Nanobody substitutions against a bacterial RidA family protein

The target is a bacterial protein of the RidA family. The nanobody meets it where a loop runs into a helical surface, a site that mixes acidic and polar side chains with small nonpolar patches.

Target sequence: MSIERLETKQRMSRIVKHNGTIYLCGQVAADALTGIQEQTQTMLDKVESLLEQAGSDKEHILSATIYIRDMKDFAAMNEVWDAWVPEGFAPARACVEARMARAELLVEISVIAAEK

Starting nanobody sequence: DVQLVESGGGLVQPGGSLRLSCAASGRTISKDIVGWFRQAPGKEREFVVAIWPQGFTTDAVSLEGRFTISRDNAKNTVYLQINSLRPEDTAVYYCASFPYRPYYTSRNAEDYDYWGQGTLVTVSS

Folding the sequences together gives this model.
């Protein structure tokens, strides 16, 4: 099966598809100068949009790794996450503390999904 | 026709407090992101604070938490509580709203659909 790459840039592709599996590049907030809950929401909006473009949706997420700058924000981030995840369709999720590429970023997500 | 009408502006002394109101008509704003912006004389309009339908807020970091937004959906109204007023807070304060949409952010004035005409806050020096 061929590998399909969408929105390919010099350093990365935003979407890579192979054998019915979709890999998204890491997603971050639309505006890094906002608090953890707005950053989480706009980050997840971008995930949802890219999944749609790739022929998937948030019910077909297989794996989600959340990188959070500081675990003090874990509960506030989860309030947004829990409201976003469709009932019965939670992915395999990990959340770990990490420094991201820009100091203002409080959260980032790496998503692997299945095609619908 | 959609209208946002700000009220509660006026002259206050430094260190004082003021509460602004933004009453909406022609549209229910309970599912909107509602923000306050301000424009001082000779300066560009700047973001102050916003509230999301879910209840979480985004504040301008430079304002040090002195500005608190709240929402009363029964009155279709949003409030801005301004504490510890300083002369540099003198500005016209604008209420604005937009229905929640992916990729739009609360700090970006270009993302807001509806704007009030503003209410003047003057802090004596």
């Amino acid at each position: 099966m061929s590998i399909e790459r969408l929105e390919t840039k010099q350093r990365m592709s935003r979407i890579v598809k192979h054998n019915g599996t979709i890999y998204l590049c890491g997603q971050v907030a639309a505006d890094a100068l906002t608090g953890i809950q707005e950053q989480t929401q706009t980050m997840l909006d971008k995930v949802e949009s890219l999944l749609e473009q790739a022929g998937s949706d948030k019910e077909h997420i297989l794996s989600a790794t959340i990188y959070i700058r500081d675990m003090k924000d874990f509960a506030a981030m989860n309030e947004v996450w829990d409201a976003w995840v469709p009932e019965g369709f939670a992915p395999a999720r990990a959340c770990v503390e990490a420094r991201m590429a820009r100091a203002e970023l409080l959260v980032e997500i790496s998503v692997i999904a299945a095609e619908k | 026709d959609v209208q946002l009408v700000e009220s509660g502006g006026g002259l206050v002394q430094p260190g004082g407090s003021l509460r602004l109101s933004c009453a909406a008509s022609g549209r229910t704003i309970s599912k909107d992101i509602v923000g306050w912006f301000r424009q001082a004389p000779g300066k560009e309009r700047e973001f102050v604070v916003a509230i999301w339908p879910q209840g979480f807020t985004t504040d301008a970091v430079s304002l040090e938490g002195r500005f608190t937004i709240s929402r009363d959906n029964a009155k279709n109204t949003v409030y801005l509580q301004i504490n510890s007023l300083r002369p540099e807070d003198t500005a016209v304060y604008y209420c604005a709203s937009f229905p929640y949409r992916p990729y739009y952010t609360s700090r970006n004035a270009e993302d807001y659909d509806y704007w009030g005409q503003g209410t003047l806050v003057t802090v004596s020096s």

All structures and shifts in binding here come from computation, not experiment. Residues are numbered sequentially along each chain, not by an antibody scheme.

In the starting binder's CDR2, Trp52 and Thr58 hydrogen-bond to target Glu38, Gln54 bonds to target Gln41, and Phe56 rests on target Gln37 and Glu38. In CDR3, Tyr100, Tyr103 and Ser106 meet the helical surface, while Thr105 and Arg107 cover the loop.

If P102L/R107H is made, is the result a stronger or weaker binder?

Prediction: Much weaker. Binder Pro102 only grazes target Asp45, but Arg107 forms a salt bridge with target Asp31 and lies against Leu33 and Thr34. The variant cannot be placed reliably on the target. A shorter, mostly neutral histidine probably cannot keep that bridge, though losing proline may also loosen CDR3. The starting design stays.

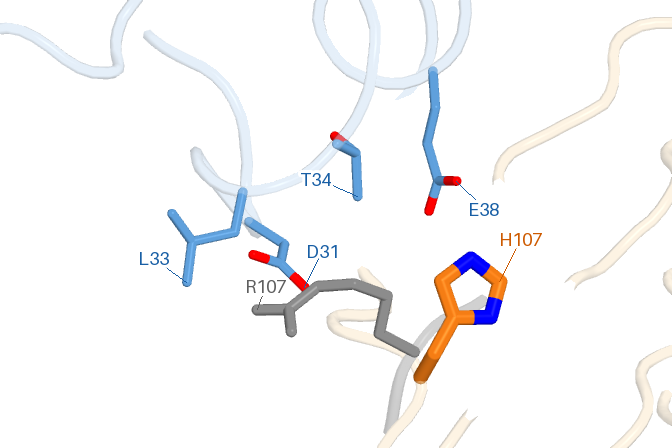
R107H is overlaid on the earlier pose, with the old side chain gray, the new one orange, and target Asp31, Leu33, Thr34 and Glu38 blue. Here and below, any dashes link polar atoms that lie close in one sampled model; the discussion ignores those that don't recur across predictions.

Is the T57I/Y103E variant worth synthesizing for tighter binding?

Prediction: Yes, likely worth it. Binder Ile57 brushes target Gly35, where threonine has no steady contact, and neighboring Thr58 gains a hydrogen bond to the Gly35 backbone. Binder Glu103 gives up tyrosine's packing on target Lys46 and Ser49, and binder Gln54, Phe56 and Arg107 also lose contacts. This mixed exchange does not clearly explain the gain. Both substitutions carry forward.

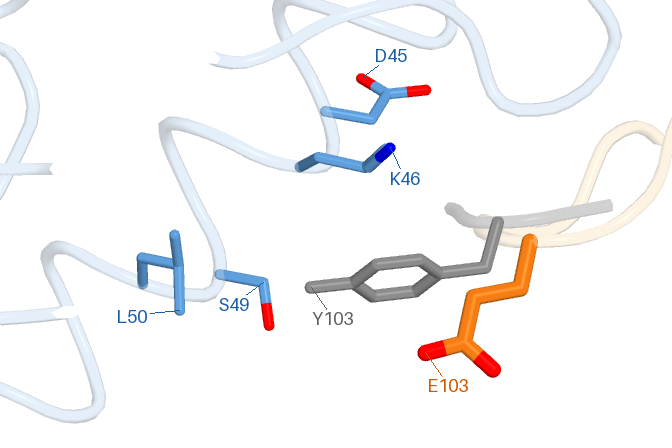
Y103E is shown with target Asp45, Lys46, Ser49 and Leu50.

Does W52Y/T105S raise binding?

Prediction: It doesn't; it lowers it sharply. Binder Trp52 bonds to target Glu38 and lies across Glu38 and Gln41, while binder Thr105 touches target Ala30 and bonds to Asp31. No dependable pose emerges for the variant. Both replacements can still form hydrogen bonds, so the loss may reflect their smaller size or different geometry.

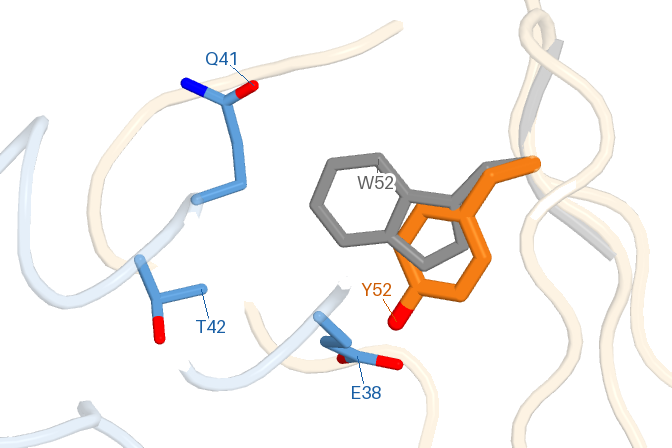
W52Y is overlaid on the earlier pose beside target Glu38, Gln41 and Thr42.

Does the T105R/R107W variant hold on to the target more tightly?

Prediction: Seemingly not; its grip loosens greatly. Binder Thr105 and Arg107 both engage target Asp31, through a hydrogen bond and a salt bridge respectively. The new contacts are uncertain. An arginine at 105 apparently cannot make up for the one removed, or the bulkier pair may crowd the target loop.

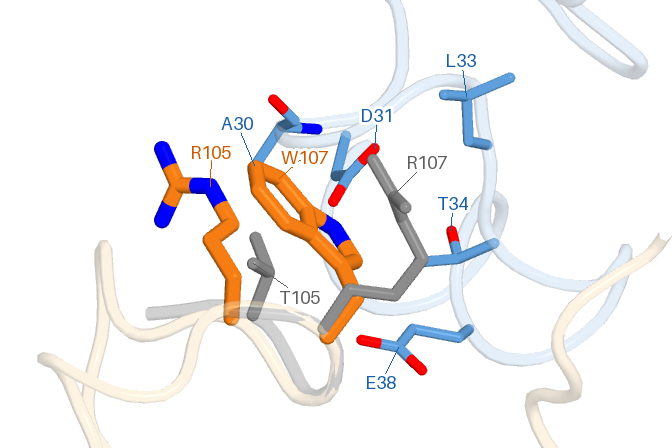
T105R/R107W is overlaid on the earlier pose beside target Ala30, Asp31, Leu33 and Thr34.

Would the nanobody bind better or worse after F56N/Y100W?

Prediction: Far worse, apparently. In the best design so far, Phe56 rests on target Gln37 and Val80, and Tyr100 lies against target Thr42 and bonds to Asp45. Asparagine offers less nonpolar surface, and tryptophan lacks tyrosine's hydroxyl. Either could matter, and there is no trustworthy model of the new interface.

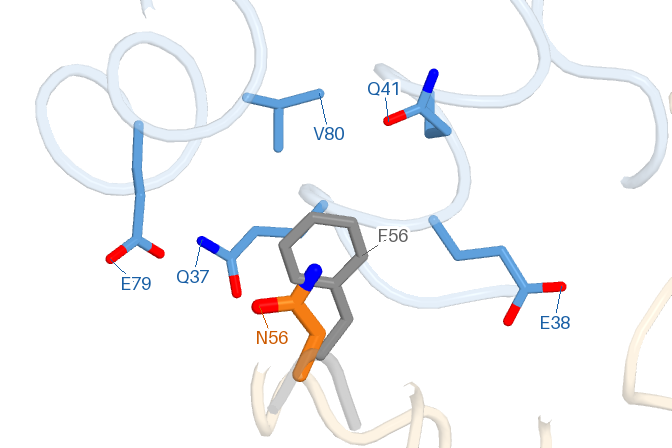
F56N is overlaid on the earlier pose beside target Gln37, Glu79 and Val80.

Would you call the I57V/T58A variant a stronger or weaker binder?

Prediction: Much weaker. Binder Ile57 hardly meets the target, whereas Thr58 sits against target Thr34 and bonds to Glu38 and the Gly35 backbone. Alanine has no hydroxyl for such bonds. That is a plausible cause, but the variant's placement is uncertain and Val57 may contribute.

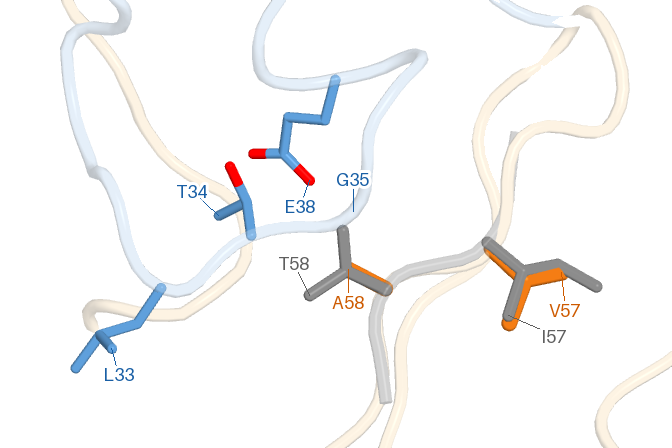
I57V/T58A is overlaid on the earlier pose beside target Thr34, Gly35 and Glu38.

Is Y100R worth making if the goal is tighter binding?

Prediction: No, it probably binds worse. Binder Arg100 trades tyrosine's hydrogen bond to target Asp45 for a salt bridge and engages Gln41, but loses the packing on Thr42 and Asp45. Binder Gln54 and Phe56 also pick up contacts with target Gln41. The decline despite these additions suggests that the ring's fit matters more here than pairing charges.

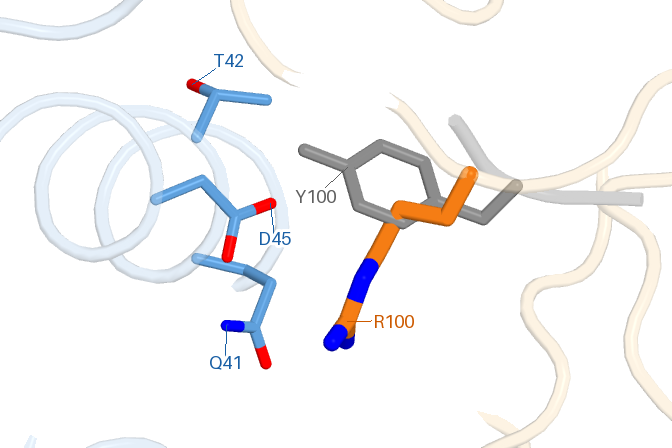
Y100R is shown with target Gln41, Thr42 and Asp45.

Does F56W raise binding?

Prediction: It does. Binder Trp56 keeps phenylalanine's contacts with target Gln37 and Val80, extends to Gln41 and hydrogen-bonds to Glu79. The larger indole ring seems to suit this partly polar patch because it supplies both a broad face and an NH donor. Trp56 joins the best design so far.

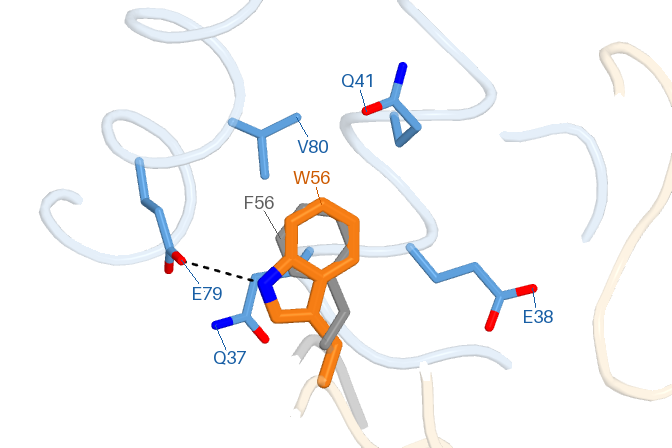
F56W is shown with target Gln37, Gln41, Glu79 and Val80.

Does Y100F/R107H give a tighter hold on the target?

Prediction: Seemingly not; the hold is far looser. Phenylalanine removes the hydroxyl that binder Tyr100 offers target Asp45, and histidine largely removes the charge that binder Arg107 offers target Asp31. The variant finds no convincing pose, perhaps because CDR3 loses polar anchors on both helix and loop.

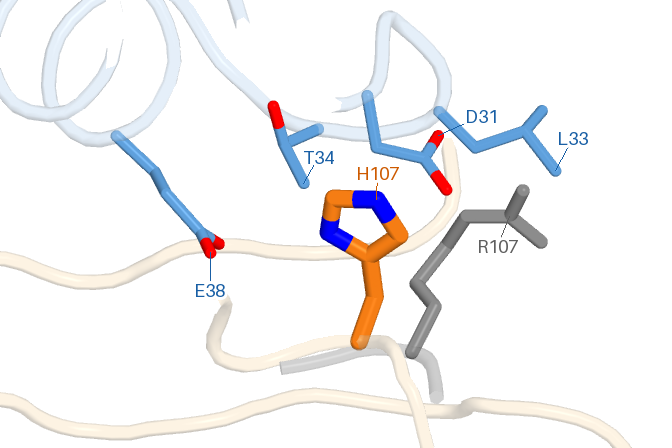
R107H is shown with target Asp31, Leu33, Thr34 and Glu38.

Is binding better or worse after T58S/Y100R?

Prediction: Much worse, apparently. Binder Ser58 keeps the bond to target Glu38 but loses threonine's contacts with Thr34 and Gly35. Binder Arg100 again pairs with target Asp45 and touches Gln41, without tyrosine's packing on Thr42 and Asp45. Both positions seem to fit less closely.

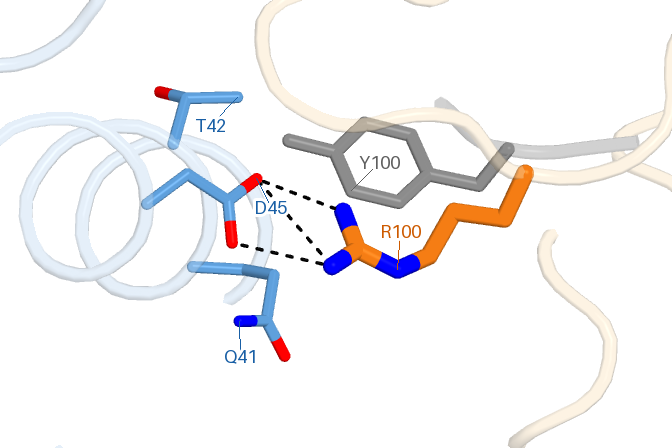
Y100R is shown with target Gln41, Thr42 and Asp45.

If W56H/T58L is made, is the binder stronger or weaker?

Prediction: Far weaker. Histidine is probably too small to span target Gln37, Gln41, Glu79 and Val80 as binder Trp56 does. Leucine adds bulk and removes the hydroxyl where binder Thr58 bonds to target Gly35 and Glu38. The resulting contacts cannot be modelled with confidence, and the two effects cannot be separated.

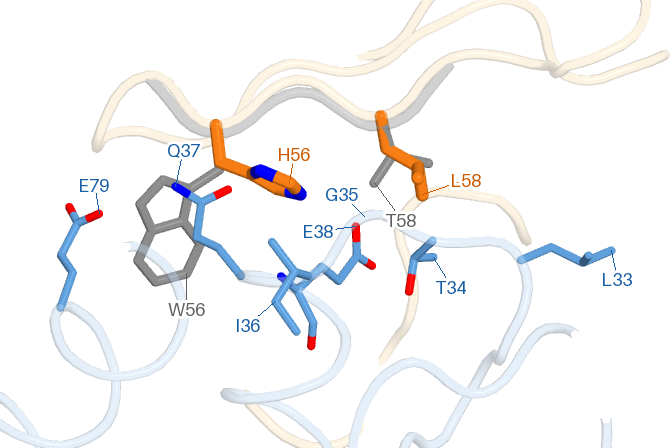
W56H/T58L is overlaid on the earlier pose beside target Thr34, Gly35, Gln37, Glu38 and Glu79.

Is T58S alone worth synthesizing for tighter binding?

Prediction: No, it probably binds much worse. Binder Ser58 still bonds to target Glu38, but the packing on Thr34 and the bond to the Gly35 backbone disappear. Serine lacks only threonine's methyl group, which suggests that this group both fills space against the loop and holds the residue in position for bonding.

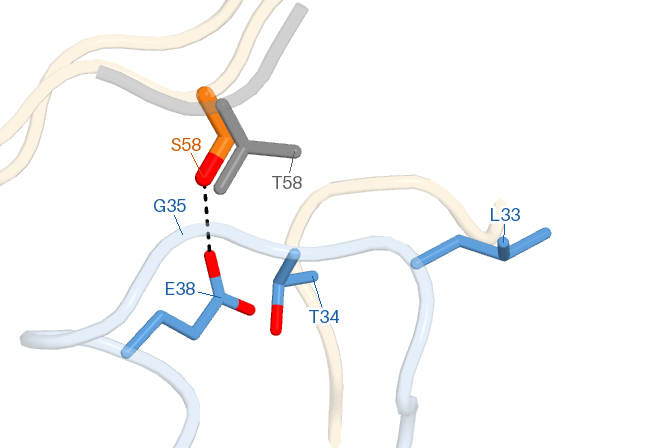
T58S is shown with target Leu33, Thr34, Gly35 and Glu38.

Does W56F/D111Y raise binding?

Prediction: It does. Binder Phe56 keeps target Gln37 and Val80 but gives up Gln41 and Glu79, and CDR3 position 111 has no steady target contact before or after. Elsewhere, binder Glu103 settles against target Asp45 and Lys46, bonding to Asp45 through its own backbone, while binder Tyr100 loses some packing.

This variant differs from the earlier T57I/Y103E design only by D111Y, so Tyr111 appears to help indirectly, perhaps by reshaping CDR3 or reducing negative charge near an acidic site. Both substitutions carry forward.

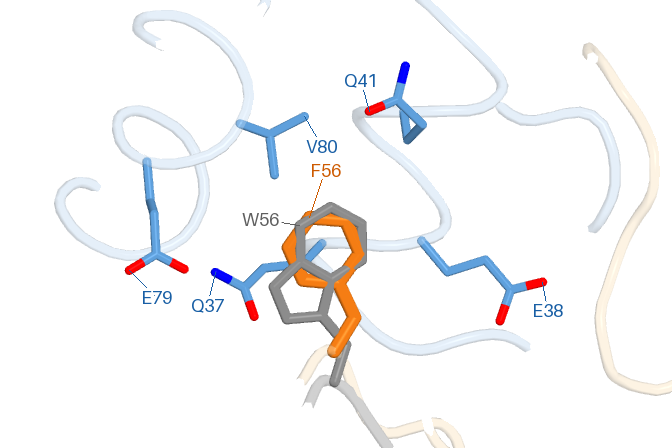
W56F is shown with target Gln37, Gln41, Glu79 and Val80.

Does the F56W/E103L variant hold on more tightly?

Prediction: Seemingly yes. Binder Trp56 regains the contact with target Gln41 and the bond to Glu79, echoing its earlier benefit. Binder Leu103 keeps glutamate's backbone bond to target Asp45 and its packing on Asp45 and Lys46. Removing a negative charge beside Asp45 may help too, but that substitution is not tested alone. Both enter the best design so far.

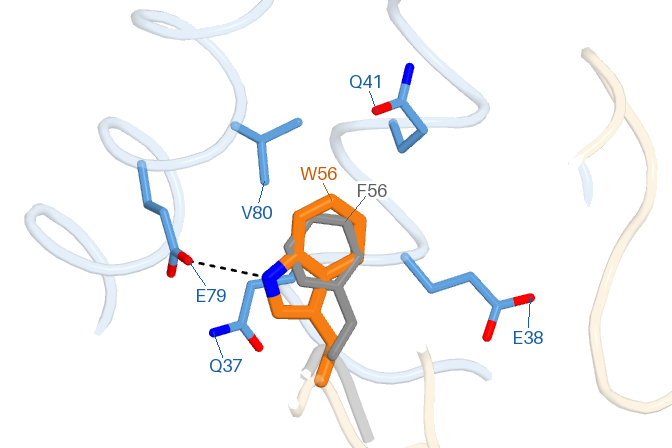
F56W is shown with target Gln37, Gln41, Glu79 and Val80.

Would the nanobody bind better or worse after D59S/R107Y?

Prediction: Far worse, apparently. Binder position 59 only skims target Leu33 either way. Binder Tyr107 still covers target Leu33 and Thr34, but meets Asp31 with a hydrogen bond in place of the salt bridge. Binder Thr58 also loses its bond to target Gly35, and Thr105 its packing on the loop. Arginine's charge and shape may help seat this whole region.

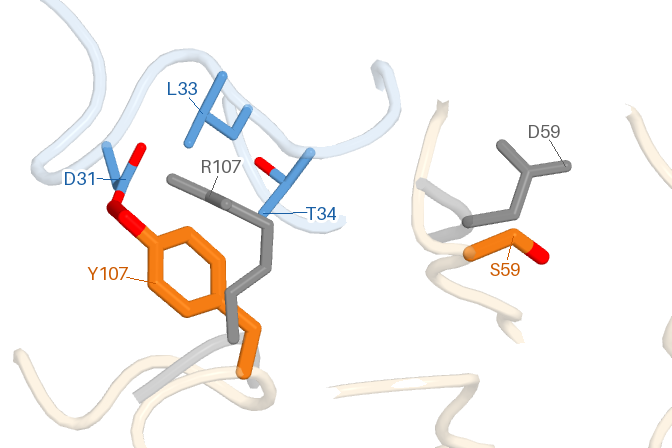
D59S/R107Y is shown with target Asp31, Leu33 and Thr34.

Does W56Q/L103I make a stronger or weaker binder?

Prediction: Much weaker. Binder Gln56 touches only target Gln37, losing tryptophan's reach to Gln41, Glu79 and Val80, while binder Ile103 keeps leucine's contacts. Along the target backbone, binder Thr58 loses its bond to Gly35 and Arg107 gains one to Leu33. The contacts point toward position 56, although an effect of isoleucine cannot be excluded.

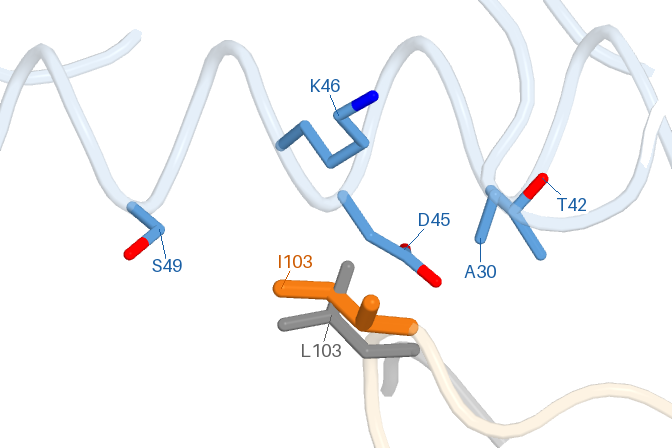
L103I is shown with target Thr42, Asp45, Lys46 and Ser49.

Is T58V/R107D worth making for tighter binding?

Prediction: No, it probably binds far worse. Valine mimics the shape of binder Thr58 but lacks a hydroxyl to offer target Glu38. Aspartate at binder position 107 would face target Asp31 with a like charge in place of a salt bridge. Either might explain why no reliable pose is found.

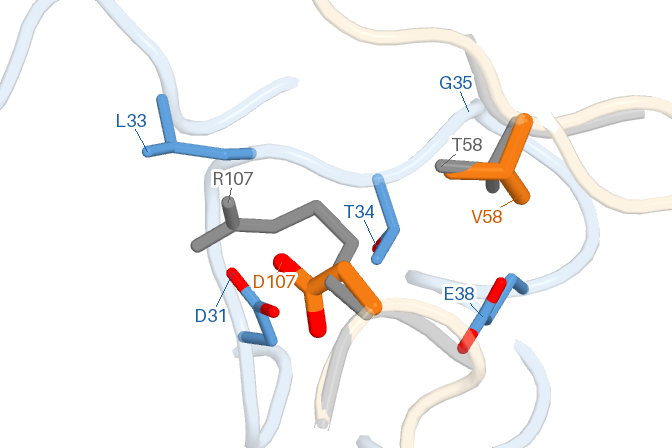
T58V/R107D is overlaid on the earlier pose beside target Asp31, Thr34, Gly35 and Glu38.

Does T58G/Y100I raise binding?

Prediction: It doesn't; it lowers it greatly. Binder Gly58 loses threonine's bonds and packing and merely grazes target Glu38. Binder Ile100 makes no lasting contact where tyrosine bonds to target Gln41 and Asp45, and binder Thr105 slips off target Ala30. Neither replacement has a polar side chain, which probably leaves these partners poorly matched.

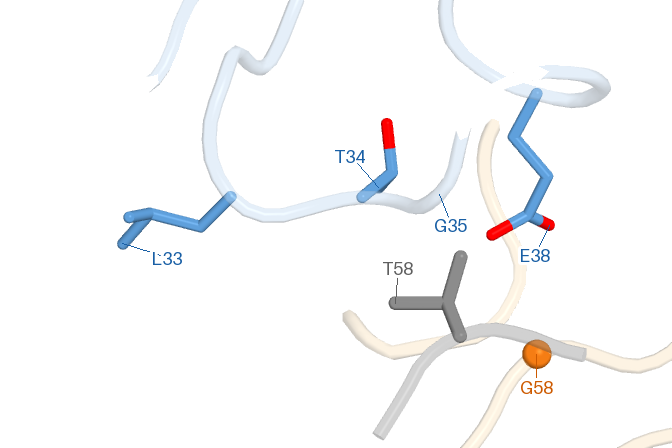
T58G is shown with target Leu33, Thr34, Gly35 and Glu38.

The best design overall carries F56W/T57I/Y103L/D111Y. It is predicted to bind far better than the starting nanobody, and its interface is modelled with confidence.

Final sequence: DVQLVESGGGLVQPGGSLRLSCAASGRTISKDIVGWFRQAPGKEREFVVAIWPQGWITDAVSLEGRFTISRDNAKNTVYLQINSLRPEDTAVYYCASFPYRPLYTSRNAEYYDYWGQGTLVTVSS

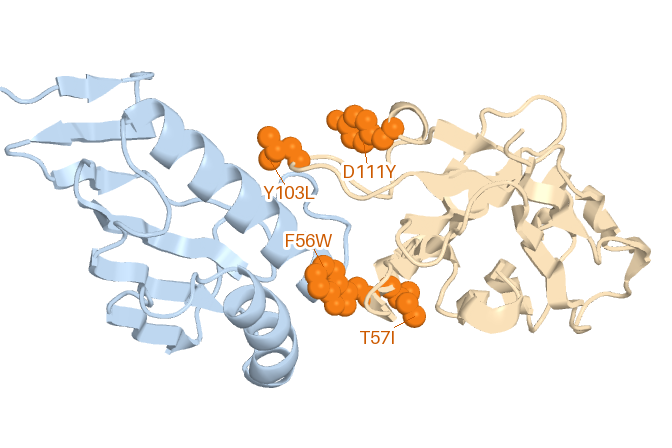
The final complex is shown with the target pale blue, the binder pale orange, and side chains that differ from the start as orange spheres.

Against this target, the predictions favor a binder that meets each acidic residue with a well-fitted partner. Binder Trp52, Thr58 and Ser106 hydrogen-bond to target Glu38, and position 58 appears to need threonine's methyl as well as its hydroxyl. Binder Arg107 supplies a long, positive side chain for target Asp31, and Tyr100 a ring and hydroxyl for target Gln41 and Asp45. Binder position 56 favors a large aromatic, preferably tryptophan, which reaches target Glu79. Ile57 and Leu103 suit the binder, though their separate contributions are unknown, and Tyr111 seems to help without steady target contact.

The predictions argue against replacing binder Thr58 or Arg107, or putting a smaller polar residue at 56, although much of that evidence comes from paired substitutions. They also disfavor trading Tyr100 for arginine, even though it brings a new salt bridge to this acidic surface.